Recognition of a putative ester cyclase by a helical minibinder

The site on this putative ester cyclase poses a problem of mixed chemistry. Its strands and adjoining loops display tryptophan, valine and methionine side chains among arginines and glutamates. A binder must cover the nonpolar surface while leaving the neighbouring charges with either water or a suitable partner. All structures and binding effects described here are predicted by computation, and none rests on experiment.

The target sequence, which may be one domain of the protein, is: MAYDNVILARRWFEEVWNQRRSDTIDELLTDESVSVSESGTLRGKQDFKEKTHNVFLAAFPDLQINVDGTVAEGDEVVVRWSGKATHLGDGFGFPPTGRKVSFRGMTWIHFDNGKMMEGWDCWDQSGLIASLRAPEL

The starting binder, of 86 residues, is: MSVRELLERAERLLEELREAIEEEDIGRFLATLKEMADAIRELDRRARRGEMSEEEIEEAERLKSAQFEALRDFQELMEELERRAQ

Here is the predicted structure of the unmutated complex.
Amino acid sequence: MAYDNVILARRWFEEVWNQRRSDTIDELLTDESVSVSESGTLRGKQDFKEKTHNVFLAAFPDLQINVDGTVAEGDEVVVRWSGKATHLGDGFGFPPTGRKVSFRGMTWIHFDNGKMMEGWDCWDQSGLIASLRAPEL
Amino acid sequence: MSVRELLERAERLLEELREAIEEEDIGRFLATLKEMADAIRELDRRARRGEMSEEEIEEAERLKSAQFEALRDFQELMEELERRAQ
């Protein structure tokens, strides 16, 4: 079966992050899917939901992601994205600061038969979190 | 493939990722990413099974960090190419 991996990658960002849909996670990931970031590696749907999806949406209930561009070849898609949010919840283990943030990143996704089997998220997560913990000037 | 051979392969793939960026060869970069990620995953698996020395584990971690750097460099390339197209 032929899949449009760019369409699936755009669905991921829109439905998972902008629409908060955990059922899209169930549809596009498998229990063998690997999500890699500088902070570590998550395996499977439940790990992603608990340690990424729930965490960031708790901290940033108004999170909005824009897909700024894509490139694709074969089963590989790279997505450039940017995000805006307000730190309104305790998702990172410390109280919300009320600060507005913007950030950008890139995600490489390897697809197999319409499933996202491996993703590498390249963005400065630690810098964002540090900016939220820093004293205001 | 032995741990040493995997490490050497990952080093060559990293060089190829960097060359693809210098050449602005998107297709070559994307094709090489999967091969590199497969090598890193296999090294991670060998490490979890106790088949790697501390030195080899450190080498694998440096390669994983370098792949993230290559992805950041690729992000900058994509942004530059978009600017040229405007």
């Amino acid at each position: 079966m032929a899949y449009d991996n760019v369409i699936l990658a755009r669905r991921w960002f829109e439905e998972v992050w902008n629409q908060r849909r955990s059922d899209t996670i169930d549809e596009l990931l498998t229990d063998e899917s690997v999500s890699v970031s500088e902070s570590g590696t998550l395996r499977g749907k439940q790990d992603f939901k608990e340690k990424t999806h729930n965490v960031f949406l708790a901290a940033f209930p108004d999170l909005q992601i824009n897909v700024d561009g894509t490139v694709a070849e074969g089963d590989e898609v790279v997505v450039r994205w940017s995000g805006k949010a307000t730190h309104l919840g305790d998702g990172f283990g410390f109280p919300p600061t009320g600060r507005k943030v913007s950030f950008r990143g890139m995600t490489w996704i390897h697809f197999d038969n319409g499933k996202m089997m491996e993703g590498w998220d390249c963005w400065d997560q630690s810098g964002l979190i540090a900016s939220l913990r820093a004293p205001e000037l | 493939m032995s741990v040493r051979e995997l490490l050497e392969r990952a080093e060559r793939l990293l060089e190829e990722l960097r060359e693809a960026i210098e050449e602005e060869d998107i297709g070559r970069f994307l094709a090489t990413l999967k091969e590199m990620a497969d090598a890193i995953r296999e090294l991670d698996r060998r490490a979890r099974r106790g088949e790697m020395s501390e030195e080899e584990i450190e080498e694998a971690e440096r390669l994983k960090s370098a792949q993230f750097e290559a992805l950041r460099d690729f992000q900058e390339l994509m942004e530059e190419l978009e600017r040229r197209a405007q």

The binder meets the site with its second and third helices. Each step makes one replacement in the current lead, meaning the best design so far, and is judged against it. The starting binder is the first lead.

Step 1. Leu71Pro, in the binder's third helix, gives a far poorer predicted binder and is dropped. The leucine lies against target Met106, Trp120 and Cys122, whereas the variant cannot be placed reliably on the target. Proline lacks the amide hydrogen that a helix needs, so it probably distorts the backbone as well as removing a nonpolar contact.

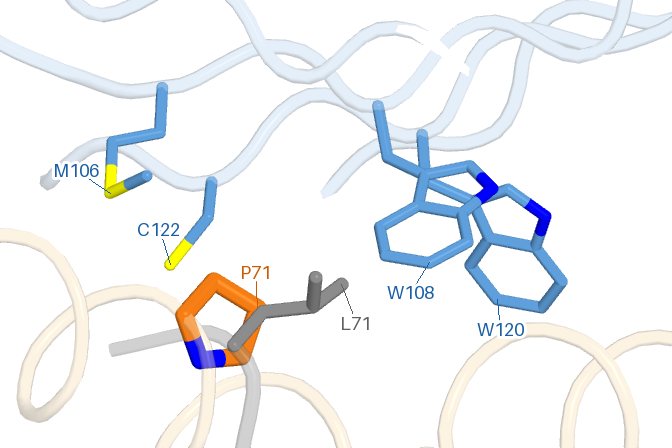
Leu71Pro beside target Met106, Trp108, Trp120 and Cys122, with the old side chain in gray, the new one in orange and target residues in blue. Dashes in these pictures mark polar contacts in a single prediction; the text goes by what most predictions agree on, which may be fewer bonds.

Step 2. With Leu33Tyr, in the second helix, the design ranks far lower. Binder Leu33 rests on target Trp108, but no dependable binding geometry emerges with tyrosine. A longer, rigid ring tipped with a hydroxyl may not fit the space that leucine fills. The lead stays as it is.

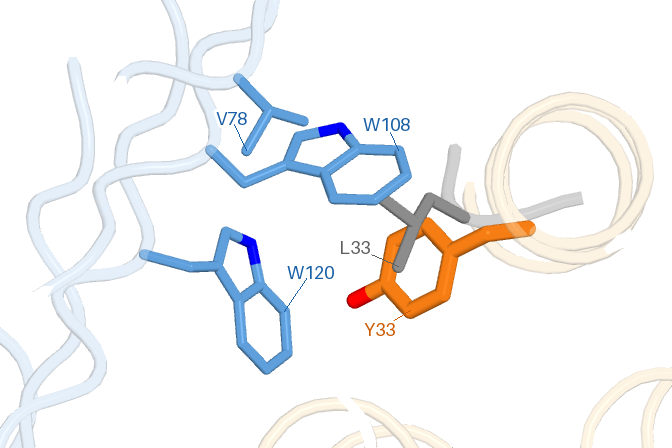
Leu33Tyr with target Val78, Trp108 and Trp120.

Step 3. Phe68Leu, in the third helix, is predicted to be deleterious and is not kept. The phenylalanine spans target Val36, Ser37, Glu38, Trp120 and Cys122, while leucine reaches only Trp120. The second helix also suffers, as binder Ile26, Leu30 and Lys34 lose touch with target Val71, Glu76 and Trp108, respectively. The broad ring appears to help seat the whole binder.

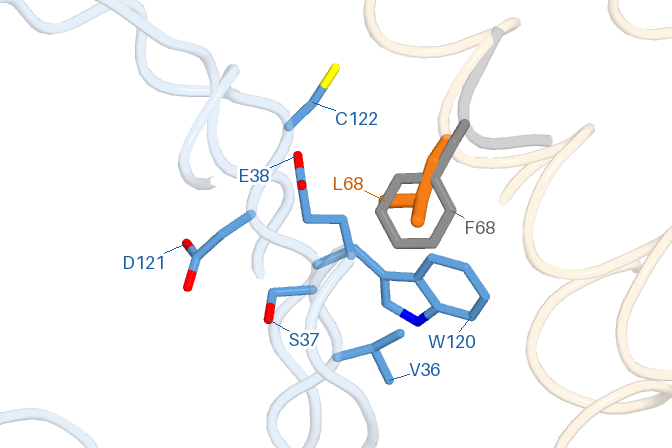
Phe68Leu among target Val36, Ser37, Glu38, Trp120 and Cys122.

Step 4. Phe68His comes out far behind in the prediction and is also discarded. Histidine keeps a flat ring at this binder position, yet the contacts around target Trp120 and Cys122 give way to an uncertain arrangement. Imidazole is smaller and more polar than phenyl. Taken with the leucine result, this suggests that the position needs both breadth and nonpolar character.

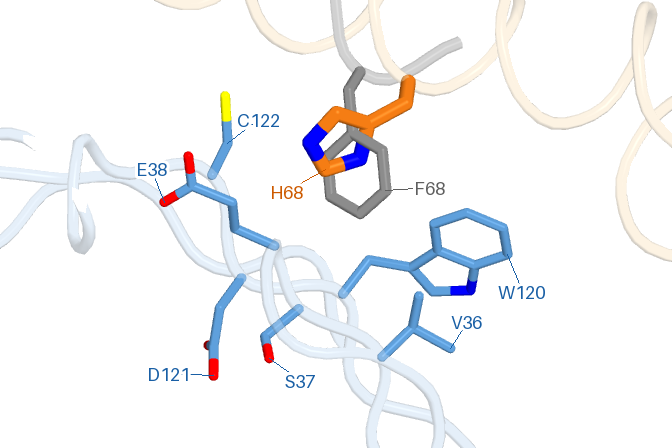
Phe68His among target Val36, Ser37, Glu38, Trp120 and Cys122.

Step 5. Leu30Lys, in the second helix, is expected to make a much weaker binder, and the lead is unchanged. The leucine sits among target Val71, Ala72, Glu73, Glu76 and Val78. The glutamates might seem to invite a positive charge, but the lysine variant finds no convincing position on the target. Partly burying a charge beside the valines probably costs more than the acids can repay.

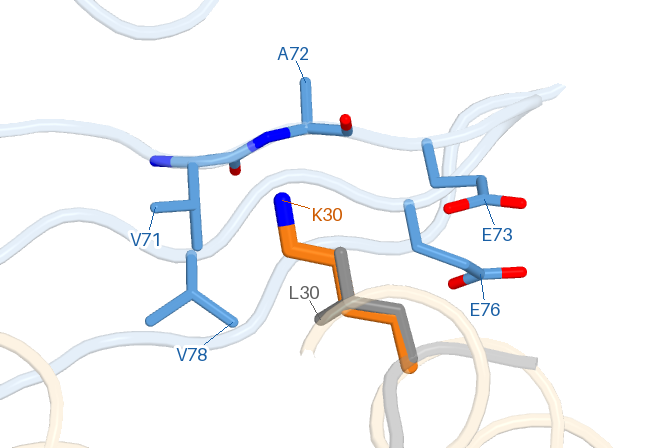
Leu30Lys, laid onto the earlier design's pose, with target Val71, Ala72, Glu73, Glu76 and Val78.

Step 6. The design carrying Leu30Ile ranks lower and is set aside. Isoleucine retains target Val71, Glu73, Glu76 and Val78 but misses Ala72, and binder Glu79 no longer lies against target Arg80. Since the two side chains are isomers, shape is the likely cause: isoleucine branches next to the backbone, which shifts its bulk and suits a helix less well.

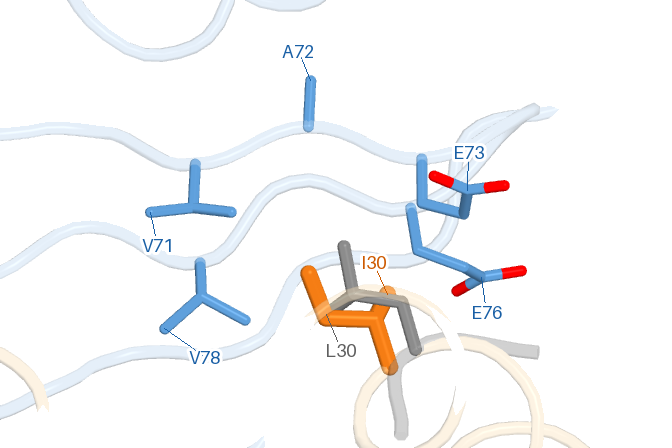
Leu30Ile with target Val71, Ala72, Glu73, Glu76 and Val78.

Step 7. Phe74Ile, in the third helix, yields a much poorer predicted binder and is rejected. The ring covers target Val71, Val78 and Met106, of which isoleucine keeps only the methionine. Binder Lys34 and Met78 also lose their contacts with target Trp108 and Arg80, respectively. The shorter side chain seems unable to bridge this nonpolar patch.

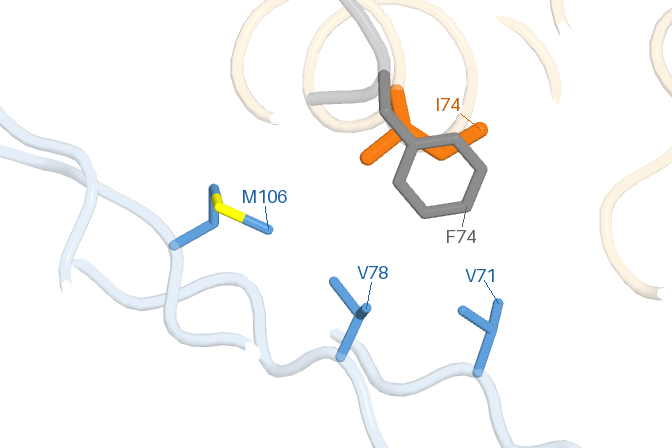
Phe74Ile facing target Val71, Val78 and Met106.

Step 8. Arg72Lys, in the third helix, comes out behind in the prediction, so the arginine stays. It touches target Cys122, whereas lysine has no lasting partner on the target. Binder Leu30 and Lys34 part from target Glu76 and His110, and an unfavourable approach of binder Asp38 to target Glu118 also disappears. Positive charge alone is evidently insufficient, and arginine's reach or flat guanidinium group may matter.

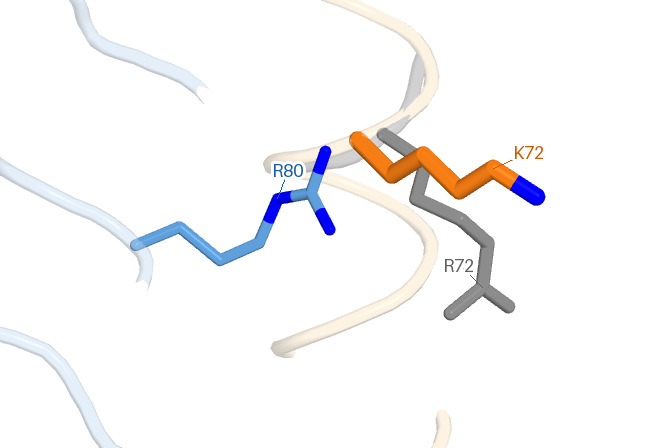
Arg72Lys, with the old binder laid onto the new pose and target Arg80 drawn.

Step 9. Met78Leu, in the third helix, produces a far better predicted binder, which becomes the current lead. Both side chains contact target Val71 and Arg80, and the only other change is that binder Leu30 loses target Glu76. The contacts therefore do not explain the gain. Leucine has fewer rotatable bonds than methionine and may fill the same space with less loss of freedom.

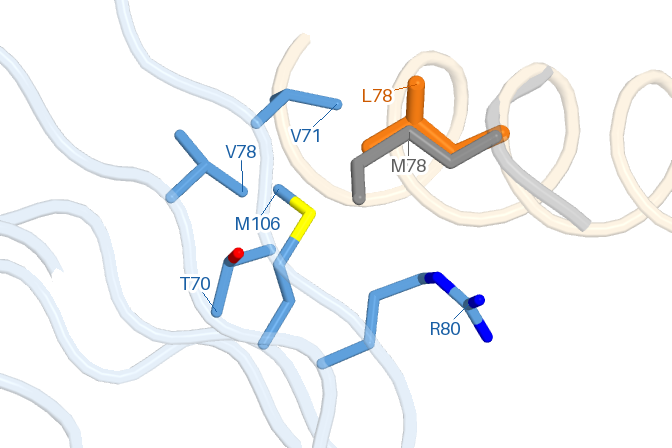
Met78Leu with target Thr70, Val71, Val78, Arg80 and Met106.

Step 10. Gly27Arg, in the second helix, is predicted to be roughly neutral and is not carried forward. Glycine only grazes target Glu73, while arginine lies along it and forms a salt bridge. An ion pair at the edge of an interface competes with water and restrains a flexible side chain, which may cancel its benefit.

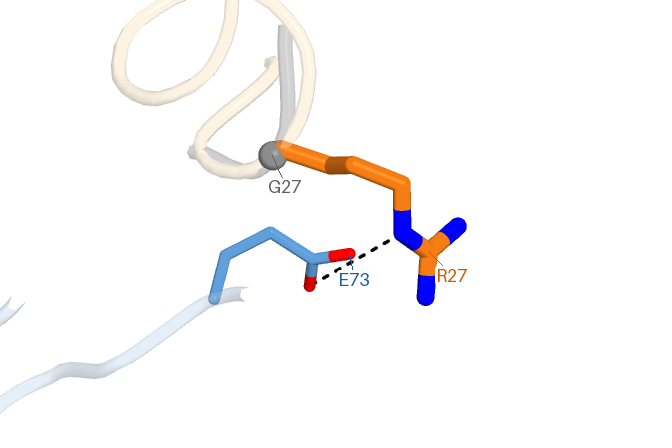
Gly27Arg next to target Glu73.

Step 11. Lys34Arg, in the second helix, ranks about level with the current lead, which keeps its lysine. In the lead, this residue contacts target Glu76 and His110. Arginine preserves those contacts and adds a hydrogen bond to the histidine. Either long, basic side chain seems to suit this polar spot, and the extra bond brings no evident advantage.

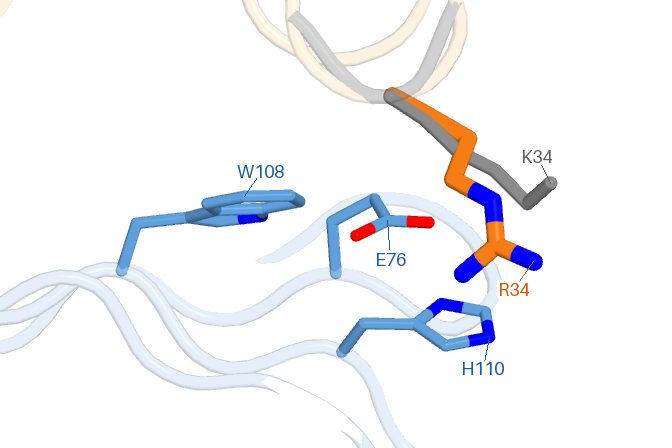
Lys34Arg with target Glu76, Trp108 and His110.

Step 12. Leu30Asn is predicted to be strongly deleterious and is dropped. Binder Leu30 now lies against target Ala72 and Glu73, and with asparagine the placement of the binder becomes doubtful. The amide branches much as leucine does but is polar. The variants tried here together suggest that the position needs leucine's shape as well as its hydrocarbon surface.

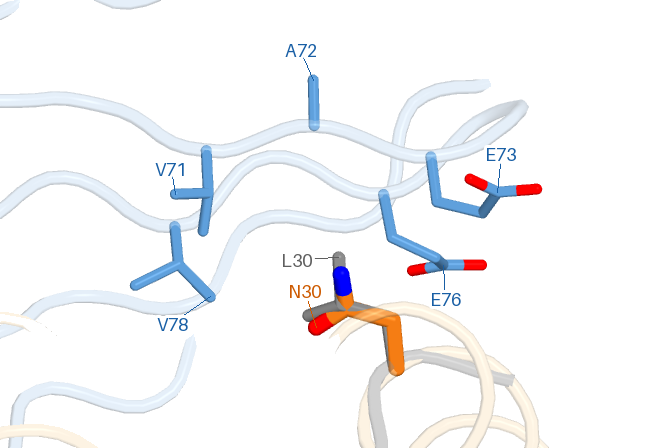
Leu30Asn, laid onto the earlier design's pose, with target Val71, Ala72, Glu73, Glu76 and Val78.

Step 13. Phe68Leu, now made in the lead that carries Leu78, again ranks lower and is not adopted. Leucine holds target Trp120 but gives up Val36, Ser37 and Cys122, while binder Ile26 and Phe74 both lose target Val71. As before, shrinking this side chain seems to loosen distant parts of the interface.

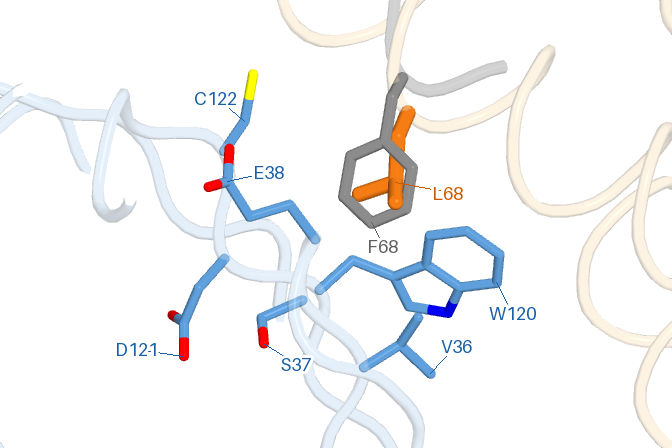
Phe68Leu with target Val36, Ser37, Trp120, Asp121 and Cys122.

Step 14. A much weaker binder is expected from Arg72Ile, and the lead stands. Isoleucine touches target Cys122 just as the binder's arginine does, so the contacts offer no explanation. The loss of length and charge, or the introduction of a β-branched residue into the helix, could be responsible.

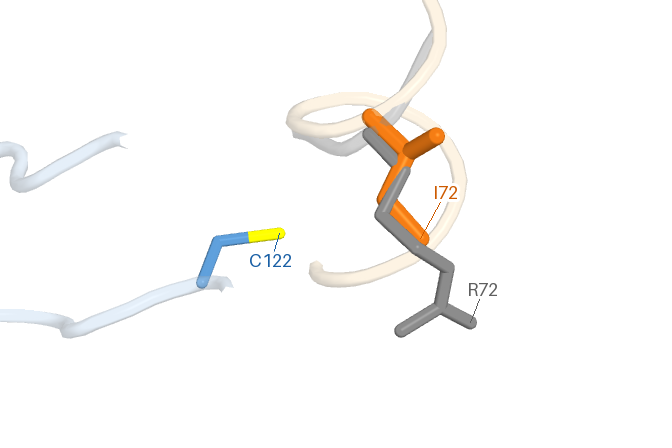
Arg72Ile beside target Cys122.

Step 15. Glu82Gly, near the end of the third helix, leaves the predicted ranking essentially unchanged and is not taken up. The glutamate forms a salt bridge with target Arg80, and glycine makes no persistent contact. This peripheral ion pair apparently contributes little, perhaps because water solvates the separated charges about as well.

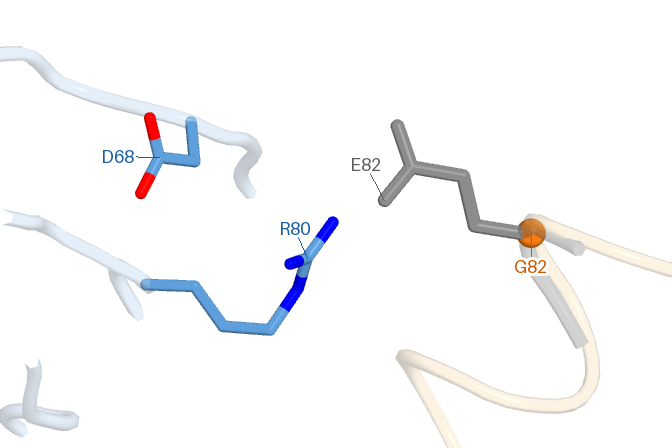
Glu82Gly near target Asp68 and Arg80.

Step 16. Glu79Arg, one helical turn earlier, falls far behind in the prediction and is discarded. The glutamate lies against target Arg80 and pairs with target Arg104, but the variant has no well-defined bound arrangement. The reversal removes a salt bridge and brings a positive charge up to the target's arginines. Repulsion is a plausible cause, although this step cannot separate it from the loss of the ion pair.

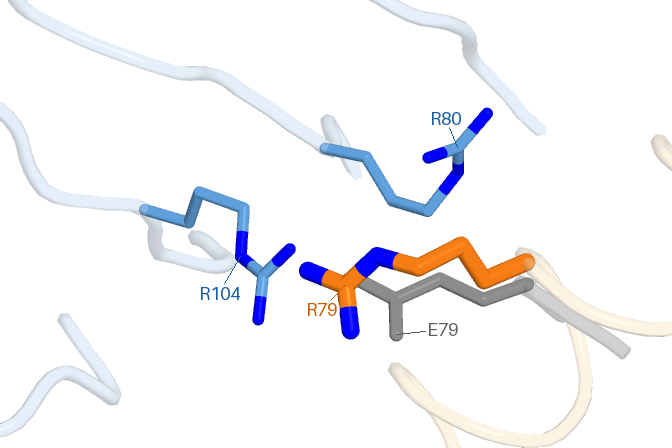
Glu79Arg facing target Arg80 and Arg104.

Step 17. Lys34Leu makes a far poorer predicted binder, so lysine remains. In place of the contacts with target Glu76 and His110, there is no trustworthy model of the complex. Leucine is shorter and cannot offer the glutamate a countercharge. Because arginine is tolerated at this binder position, length and positive charge are the likely requirements.

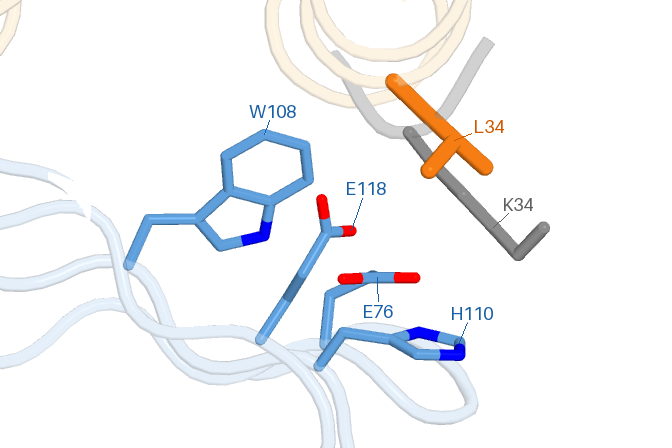
Lys34Leu with target Glu76, Trp108, His110 and Glu118.

Step 18. Arg72Asn ranks far lower and is not retained. Asparagine still touches target Cys122, so once more the contacts leave the result unexplained. All the replacements of binder Arg72 rank below it, and the uncharged ones fare worst. This pattern fits a role for both charge and the guanidinium group, though no partner for the charge is apparent.

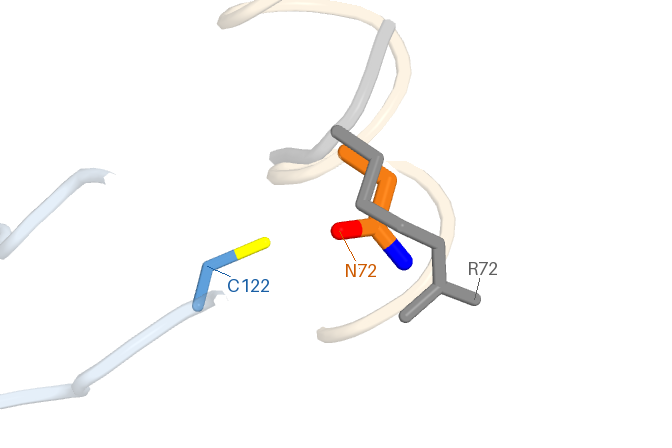
Arg72Asn beside target Cys122.

Step 19. Ala37Gly, in the second helix, is predicted to be beneficial and becomes the current lead. The alanine methyl rests on target Trp108, which glycine hardly reaches. However, binder Leu71 now meets that tryptophan, and binder Arg41 settles against target His110 and Glu118, while binder Lys34 loses His110. Glycine usually destabilizes a helix, but removing the methyl may let neighbouring side chains approach the target more closely.

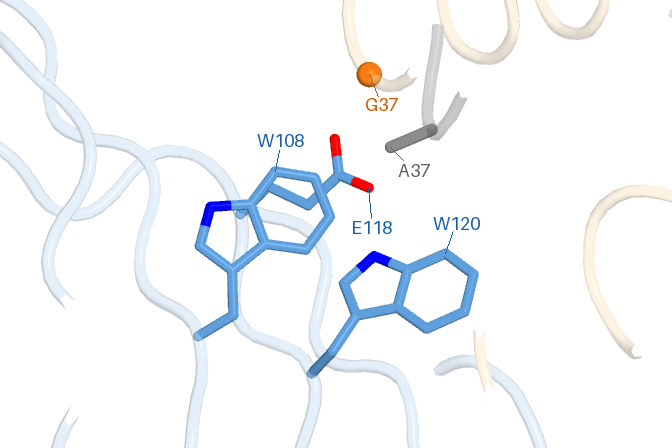
Ala37Gly with target Trp108, Glu118 and Trp120.

The best design overall carries Met78Leu and Ala37Gly. It ranks far higher than the starting binder, and its interface is predicted with confidence.

Its sequence is: MSVRELLERAERLLEELREAIEEEDIGRFLATLKEMGDAIRELDRRARRGEMSEEEIEEAERLKSAQFEALRDFQELLEELERRAQ

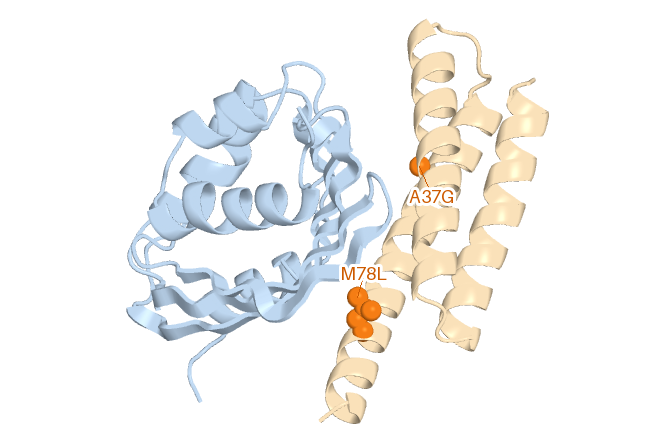
The whole final complex, with the target in pale blue, the binder in pale orange and the positions changed from the start, Gly37 and Leu78, as orange spheres.

The predictions favour a closely fitted nonpolar centre for a binder to this target. On the third helix, they prefer large aromatic rings at Phe68, over target Trp120 and Cys122, and at Phe74, over target Val71, Val78 and Met106. Between these, binder Leu71 contacts the target's methionine and tryptophans, and at position 78 leucine is strongly preferred to methionine against target Val71 and Arg80. On the second helix, they favour Leu30 beside target Val71 and Ala72, Leu33 on target Trp108, and glycine over alanine at position 37.

Around this centre, the predictions favour lysine or arginine at binder position 34 near target Glu76, glutamate at 79 opposite target Arg104, and arginine at 72, for reasons that remain unclear. Binder Arg41 pairs with target Glu118, though its contribution is untested. Peripheral salt bridges from binder positions 27 and 82 appear optional. The changes to avoid, by these predictions, are smaller or more polar side chains at 68, isoleucine at 30 or 74, polar groups at 30, tyrosine at 33, proline at 71, leucine at 34, and a positive charge at 79 facing the target's arginines.